Editing a minibinder against a DUF1659 protein

The target is a DUF1659 domain-containing protein from Bacillota.

Target sequence: MAERTPVSSKLKLTVSYQDGSGAQKTRQVTLAHLKSGAEPANIVDVVTALGTLQDDPFTAIREVVEHEISA

Starting binder, 80 residues: MSRAKRERKRRALVNLLEEWSEEFAEDVARMSDRKLERFFSDPEKAKEALKAFVEIFGGEEDLSETQKEAYEELLELISE

This is the structural model for those sequences.
């Protein structure tokens, strides 16, 4: 019987900022070791709270879940 | 808030976050004093934010020893 087992979960957040010339740029912030199956509303709450610890806004939230497929 | 207390909060935040995100811990380490103080300006909101961080990573049971110490120190410093 084949099974799908989660092996890692992470968030990838996009931060938008202006460089020294005023051009709009982005960078990525990765949070590892996310609990598997985190509720989207809880993820948004965490990212909102994390936004108060950043000078620049988060403009995207992506969840990356890796699974192992075994027989 | 005193410089010493602010820096204890910053260091504890870095210690709590770095196992989850080196990038974000570095952002906190470089964060302006004003922004850091704003995060802690509402103690109830700060505690709620910290609890939410911990919960999406598996709860207090999943914290490393370093993270447990940092989390407890933050809660104490917020209550002062």
């Amino acid at each position: 019987m084949a099974e799908r087992t989660p092996v890692s979960s992470k968030l990838k957040l996009t931060v938008s900022y202006q460089d020294g010339s005023g051009a709009q740029k982005t960078r990525q912030v990765t949070l590892a070791h996310l609990k598997s199956g985190a509720e989207p509303a809880n993820i948004v709450d965490v990212v909102t709270a994390l936004g108060t610890l950043q000078d620049d806004p988060f403009t995207a939230i992506r969840e990356v879940v890796e699974h192992e497929i075994s027989a | 808030m005193s410089r010493a207390k602010r820096e204890r909060k910053r260091r504890a935040l870095v210690n709590l976050l770095e196992e989850w995100s080196e990038e974000f811990a570095e952002d906190v380490a470089r964060m302006s004093d004003r922004k850091l103080e704003r995060f802690f300006s509402d103690p109830e909101k700060a505690k709620e934010a910290l609890k939410a961080f911990v919960e999406i990573f598996g709860g207090e049971e999943d914290l490393s020893e370093t993270q447990k110490e940092a989390y407890e120190e933050l809660l104490e410093l917020i209550s002062e």

All structures and outcomes described here are computational predictions, and none has been checked by experiment.

The first trial is D27H, in the binder's second helix, where the aspartate forms a salt bridge with target R27 and a hydrogen bond with target Q54. The edit is predicted to boost binding and becomes the current lead. Histidine gives up both bonds but still rests against Q54 and hydrogen-bonds to the backbone of target L53, while binder R38 reaches the backbone of target T52. These new bonds may outweigh the losses.

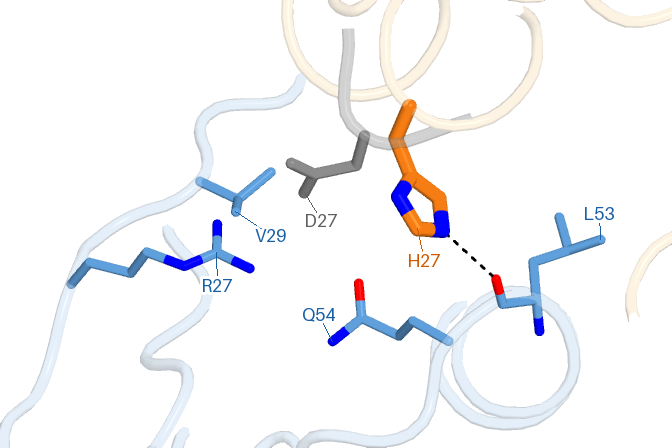
D27H beside target R27, V29, L53 and Q54, with the old side chain gray, the new one orange and target residues blue. The close-ups each come from a single predicted structure, whose polar contacts are dashed; the text goes by what most predictions agree on, which may be fewer bonds.

Next comes F53V, in the binder's fourth helix, where phenylalanine lies against target V46, A49 and L50. This is expected to help, and it is kept. Valine touches only V46, so the contacts don't explain the gain; perhaps a smaller side chain fits more easily against the target helix.

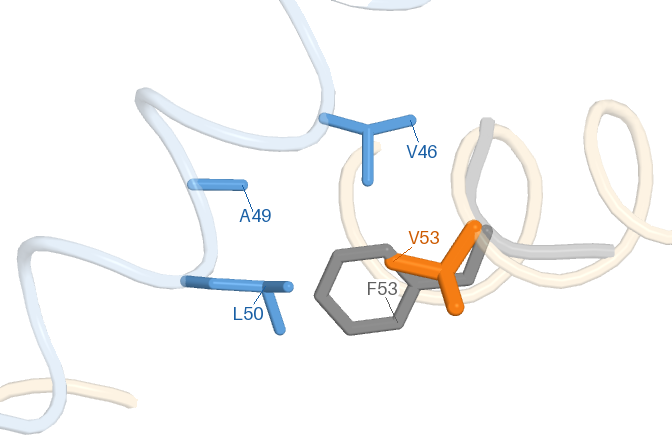
F53V with target V46, A49 and L50.

The third trial combines E23L and F24V in the binder's second helix with F39P in its third. E23 pairs with target R27, F24 nestles among target V29, L50, L53 and F58, and F39 touches target L53. Binding is predicted to weaken sharply, so the current lead stands. No reliable bound arrangement emerges. Proline could disrupt its helix, but the blame cannot be assigned to one edit.

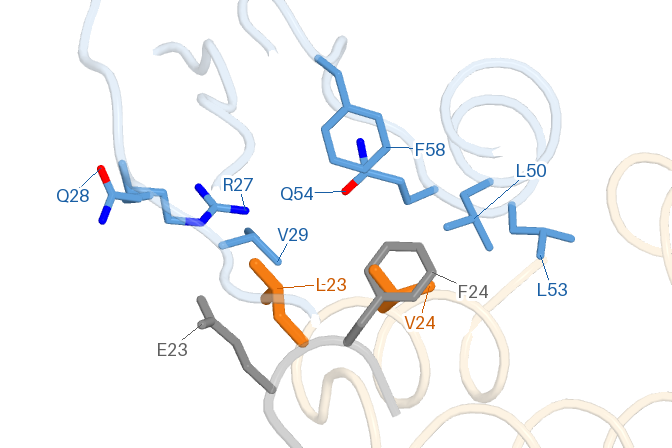
F24V and E23L near target R27, V29, L50, L53 and F58.

F24K alone puts lysine in place of the ring that meets target V29, L50, L53 and F58. Predicted binding hardly changes, and the edit is set aside. Lysine hydrogen-bonds to target Q54 and the backbones of L50 and L53, and several other contacts rearrange. Its polar bonds plausibly offset the lost hydrophobic packing.

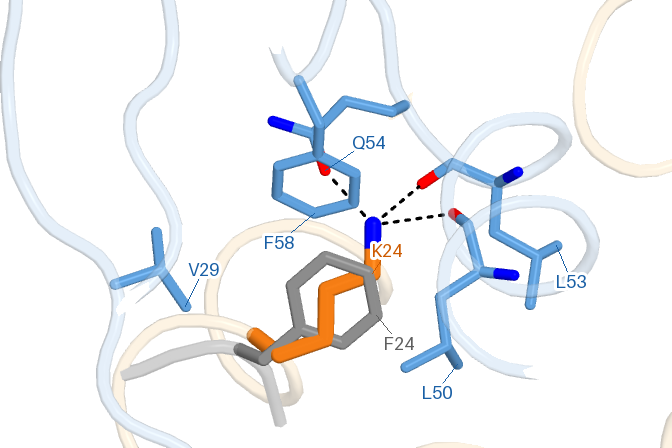
F24K among target V29, L50, L53, Q54 and F58.

I56W changes a fourth-helix residue that sits against target L34, N42 and V46 and shares a backbone hydrogen bond with target K35. It is expected to hurt badly, and isoleucine stays. The binder can no longer be placed with confidence, which suggests too little room for tryptophan.

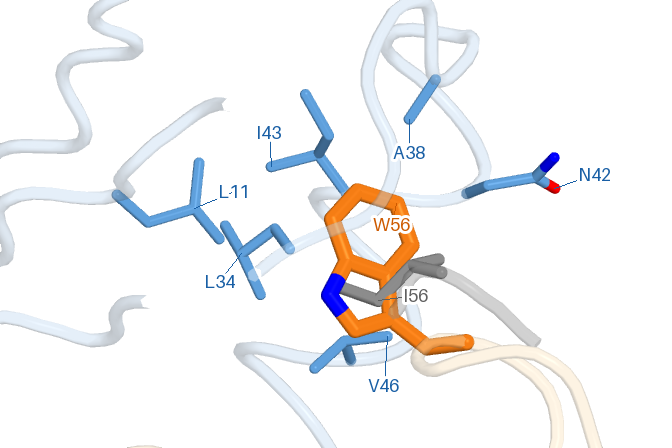
I56W near target L34, N42 and V46.

E23S replaces the binder glutamate that forms a salt bridge with target R27. Binding is predicted to hold steady, and the current lead is unchanged. Serine only grazes target V29, so this charge pair seems dispensable.

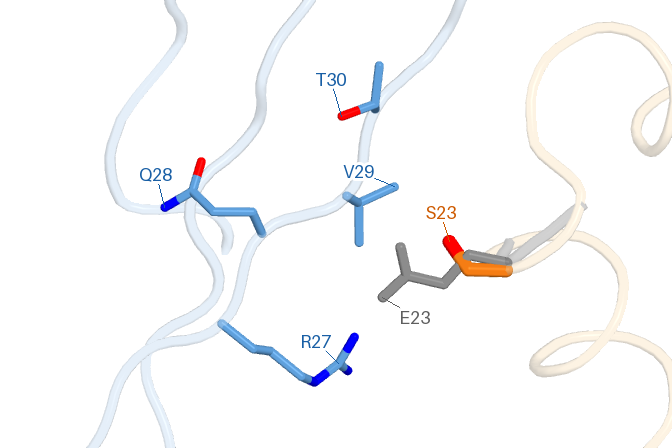
E23S alongside target R27, Q28, V29 and T30.

In the binder's first helix, L13Y alters a contact with target L53. The edit is predicted to diminish binding greatly and is dropped. Tyrosine still touches L53, and binder E55 even gains a salt bridge with target K35. The contacts offer no explanation, though the larger ring might crowd the binder's own helices.

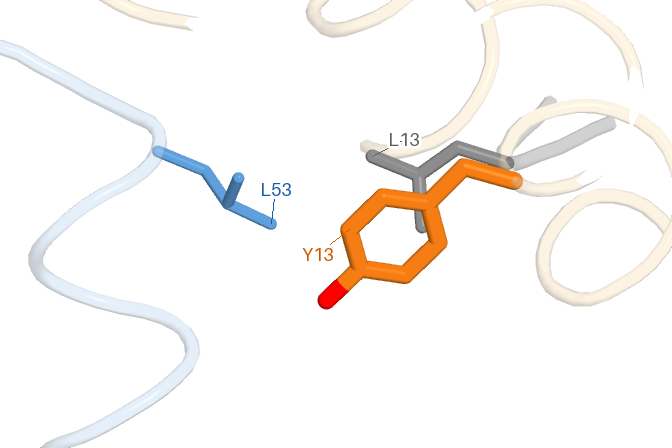
L13Y beside target L53.

V53T returns to the binder valine that touches target V46. Threonine is predicted to strengthen binding and joins the current lead. It has nearly valine's shape, with a hydroxyl replacing a methyl, and makes the same contact. That fits a preference for compact residues here, but leaves its advantage over valine unexplained.

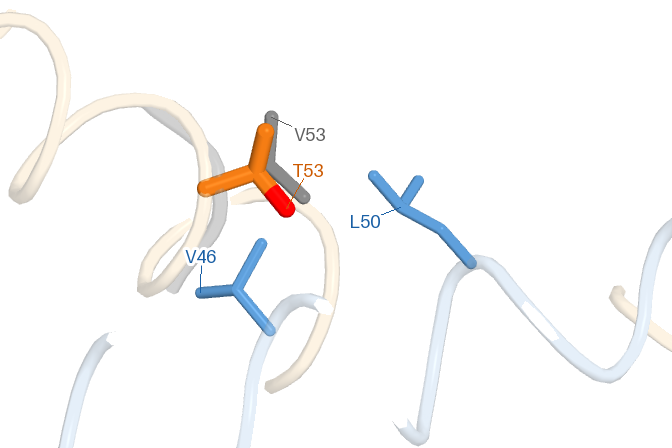
V53T with target V46 and L50.

H27Y replaces the histidine that bonds to the backbone of target L53 and leans on Q54. This is expected to hurt, so histidine remains. Tyrosine keeps the Q54 contact but loses the hydrogen bond, the likely source of the cost.

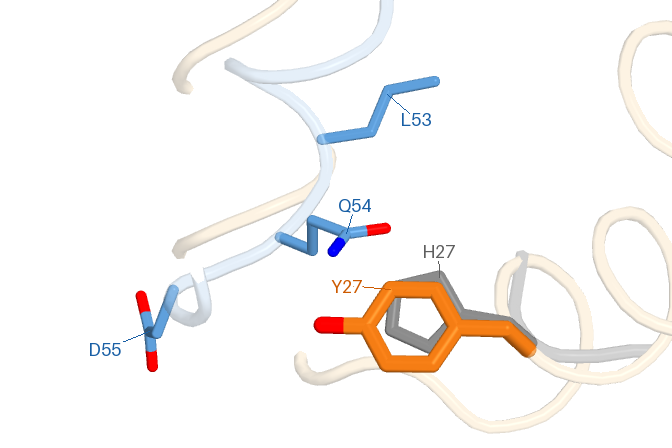
H27Y near target L53, Q54 and D55.

R34Y, in the binder's third helix, changes an arginine that just brushes target D55. Little effect on binding is expected, and the edit is not kept. Tyrosine makes no lasting contact with the target, suggesting a peripheral position.

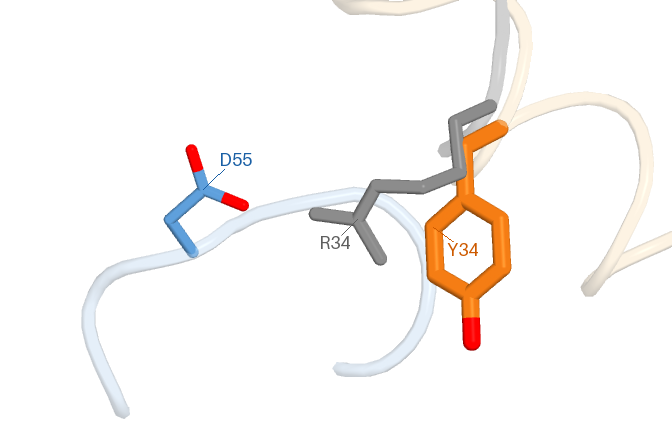
R34Y beside target D55.

S21H lies in the loop after the binder's first helix. Serine there hydrogen-bonds to the backbone of target T30 and touches L31, both in a strand. A large loss of binding is predicted, and serine stays. Histidine keeps the bond and contacts target V29, T30 and L31, but binder F24 loses its hold on target V29 and F58. The extra bulk may disturb neighboring packing.

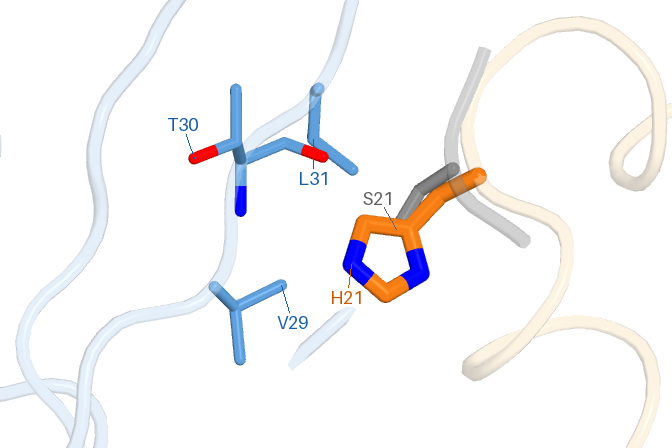
S21H against target V29, T30 and L31.

R38L replaces a third-helix arginine that rests on target T52 and bonds to the backbones of T52 and Q54. Predicted binding stays about level, leaving the current lead in place. Leucine has no stable target contact, so the arginine's bonds probably add little, perhaps because water can replace them.

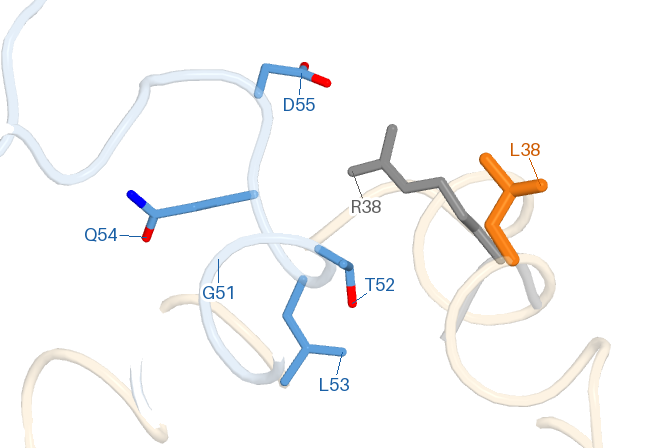
R38L near target T52, L53, Q54 and D55.

The next trial joins W20V, F39V and E55W, in the binder's first, third and fourth helices. W20 touches target H33 and shares a backbone bond with A32, F39 meets target L53, and E55 skims target K35. The set is predicted to weaken binding severely and is discarded. V20 keeps only the backbone bond, V39 touches target L53 and Q54, and W55 reaches target N42 and V46. The binder shifts, and its H27 and M31 lose contact with target L53. That movement may be the problem, but no single edit is isolated as its cause.

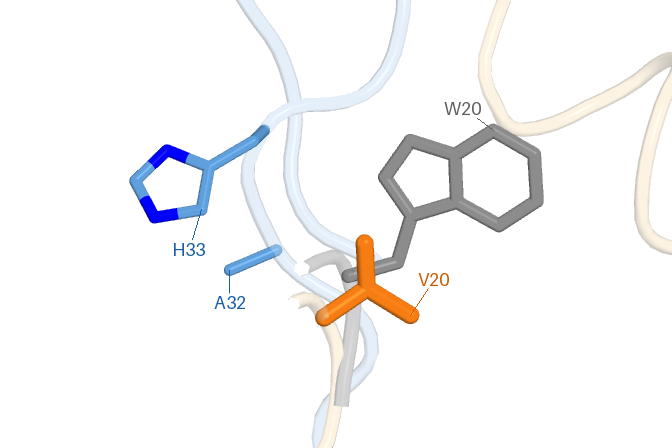
W20V with target A32 and H33.

S21L revisits the binder serine that bonds to the backbone of target T30 and touches L31. It is expected to hurt greatly and is rejected. Leucine retains the L31 contact but cannot make the side-chain hydrogen bond. Since histidine keeps that bond and also fares poorly, small size probably matters here.

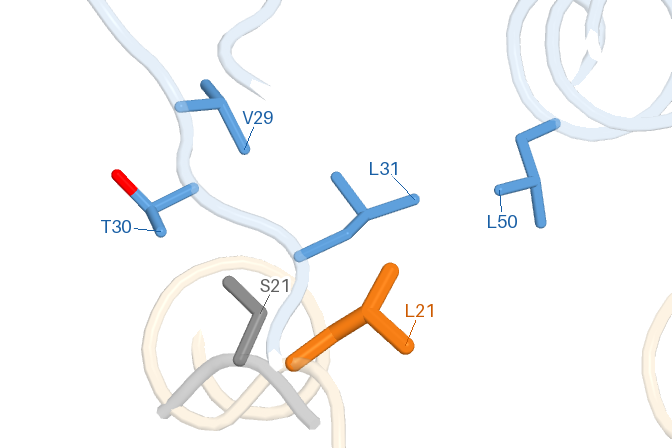
S21L near target V29, T30, L31 and L50.

F24K and H27D are now combined with M31V, in the loop after the binder's second helix. F24 contacts target V29, L50, L53 and F58, H27 bonds to the backbone of target L53 and touches Q54, and M31 rests on target L53. Together the edits are predicted to boost binding, and all three enter the current lead. K24 hydrogen-bonds to target Q54 and the backbones of L50 and L53, D27 restores the salt bridge with target R27, and V31 touches target L53 and Q54. Binder S32 and K35 gain hydrogen bonds to the same target loop, though binder K35 loses a salt bridge with target D55. F24K alone was neutral, and aspartate earlier trailed histidine, so the edits may cooperate, or the gain may come from M31V, which is never tried separately.

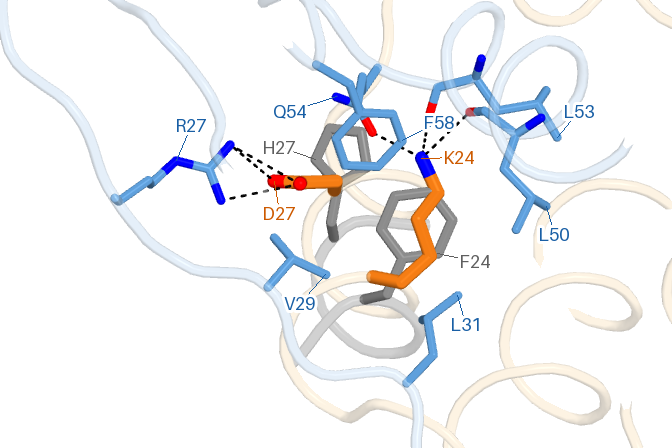
F24K and H27D among target R27, V29, L50, L53, Q54 and F58.

W20Y changes the binder tryptophan that lies on target H33 and shares a backbone bond with A32. Binding is expected to be much the same, and tryptophan is retained. Tyrosine preserves the backbone bond without touching H33, which suggests that contact is a minor one.

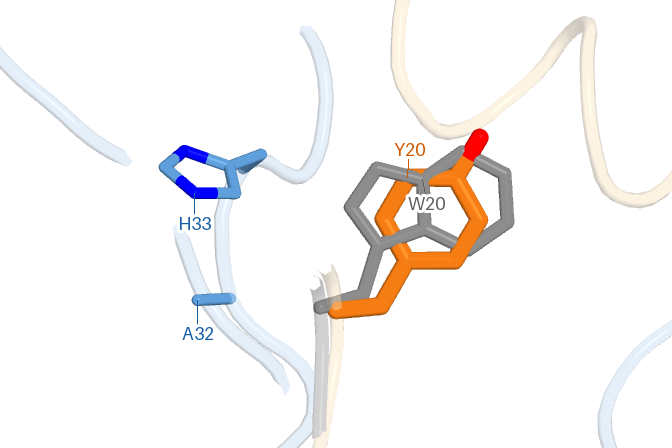
W20Y beside target A32 and H33.

The best design overall comes from the fifteenth trial and is predicted to bind far more strongly than the start, with a confidently modelled interface. It carries F24K, M31V and F53T, with position 27 back at aspartate.

Final sequence: MSRAKRERKRRALVNLLEEWSEEKAEDVARVSDRKLERFFSDPEKAKEALKATVEIFGGEEDLSETQKEAYEELLELISE

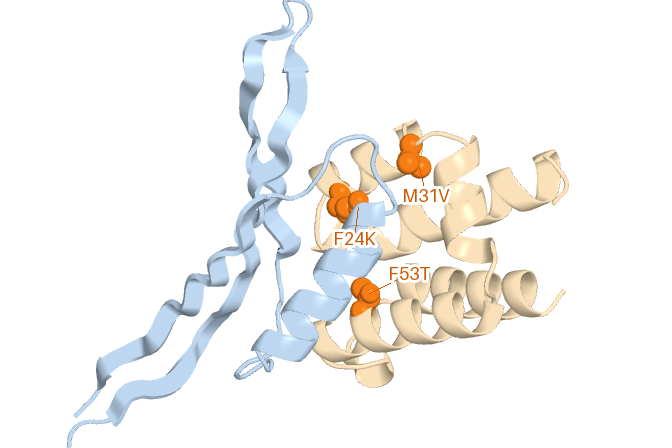
The final complex, with the target pale blue, the binder pale orange and side chains that differ from the start as orange spheres.

The predictions favor a binder that holds three parts of this target. Along target T30 to K35, they favor backbone hydrogen bonds from binder positions 20 and 56, with tryptophan or tyrosine at 20 and a small hydrogen-bonding serine at 21. Binder F57 also covers this stretch, though it is never varied. Against the target helix around V46, they favor compact branched side chains: threonine at binder 53 and isoleucine at 56.

Around target L53 to D55, the preferred design mixes hydrophobic contacts from binder L13, V31 and F39 with hydrogen bonds from K24, alongside D27 paired with target R27. The charged residues at binder 23, 34 and 38 appear individually replaceable. The predictions argue against extra bulk at binder 13, 21 and 56, against tyrosine at 27 and, less certainly, against replacing F39, which changes only in combination with other edits.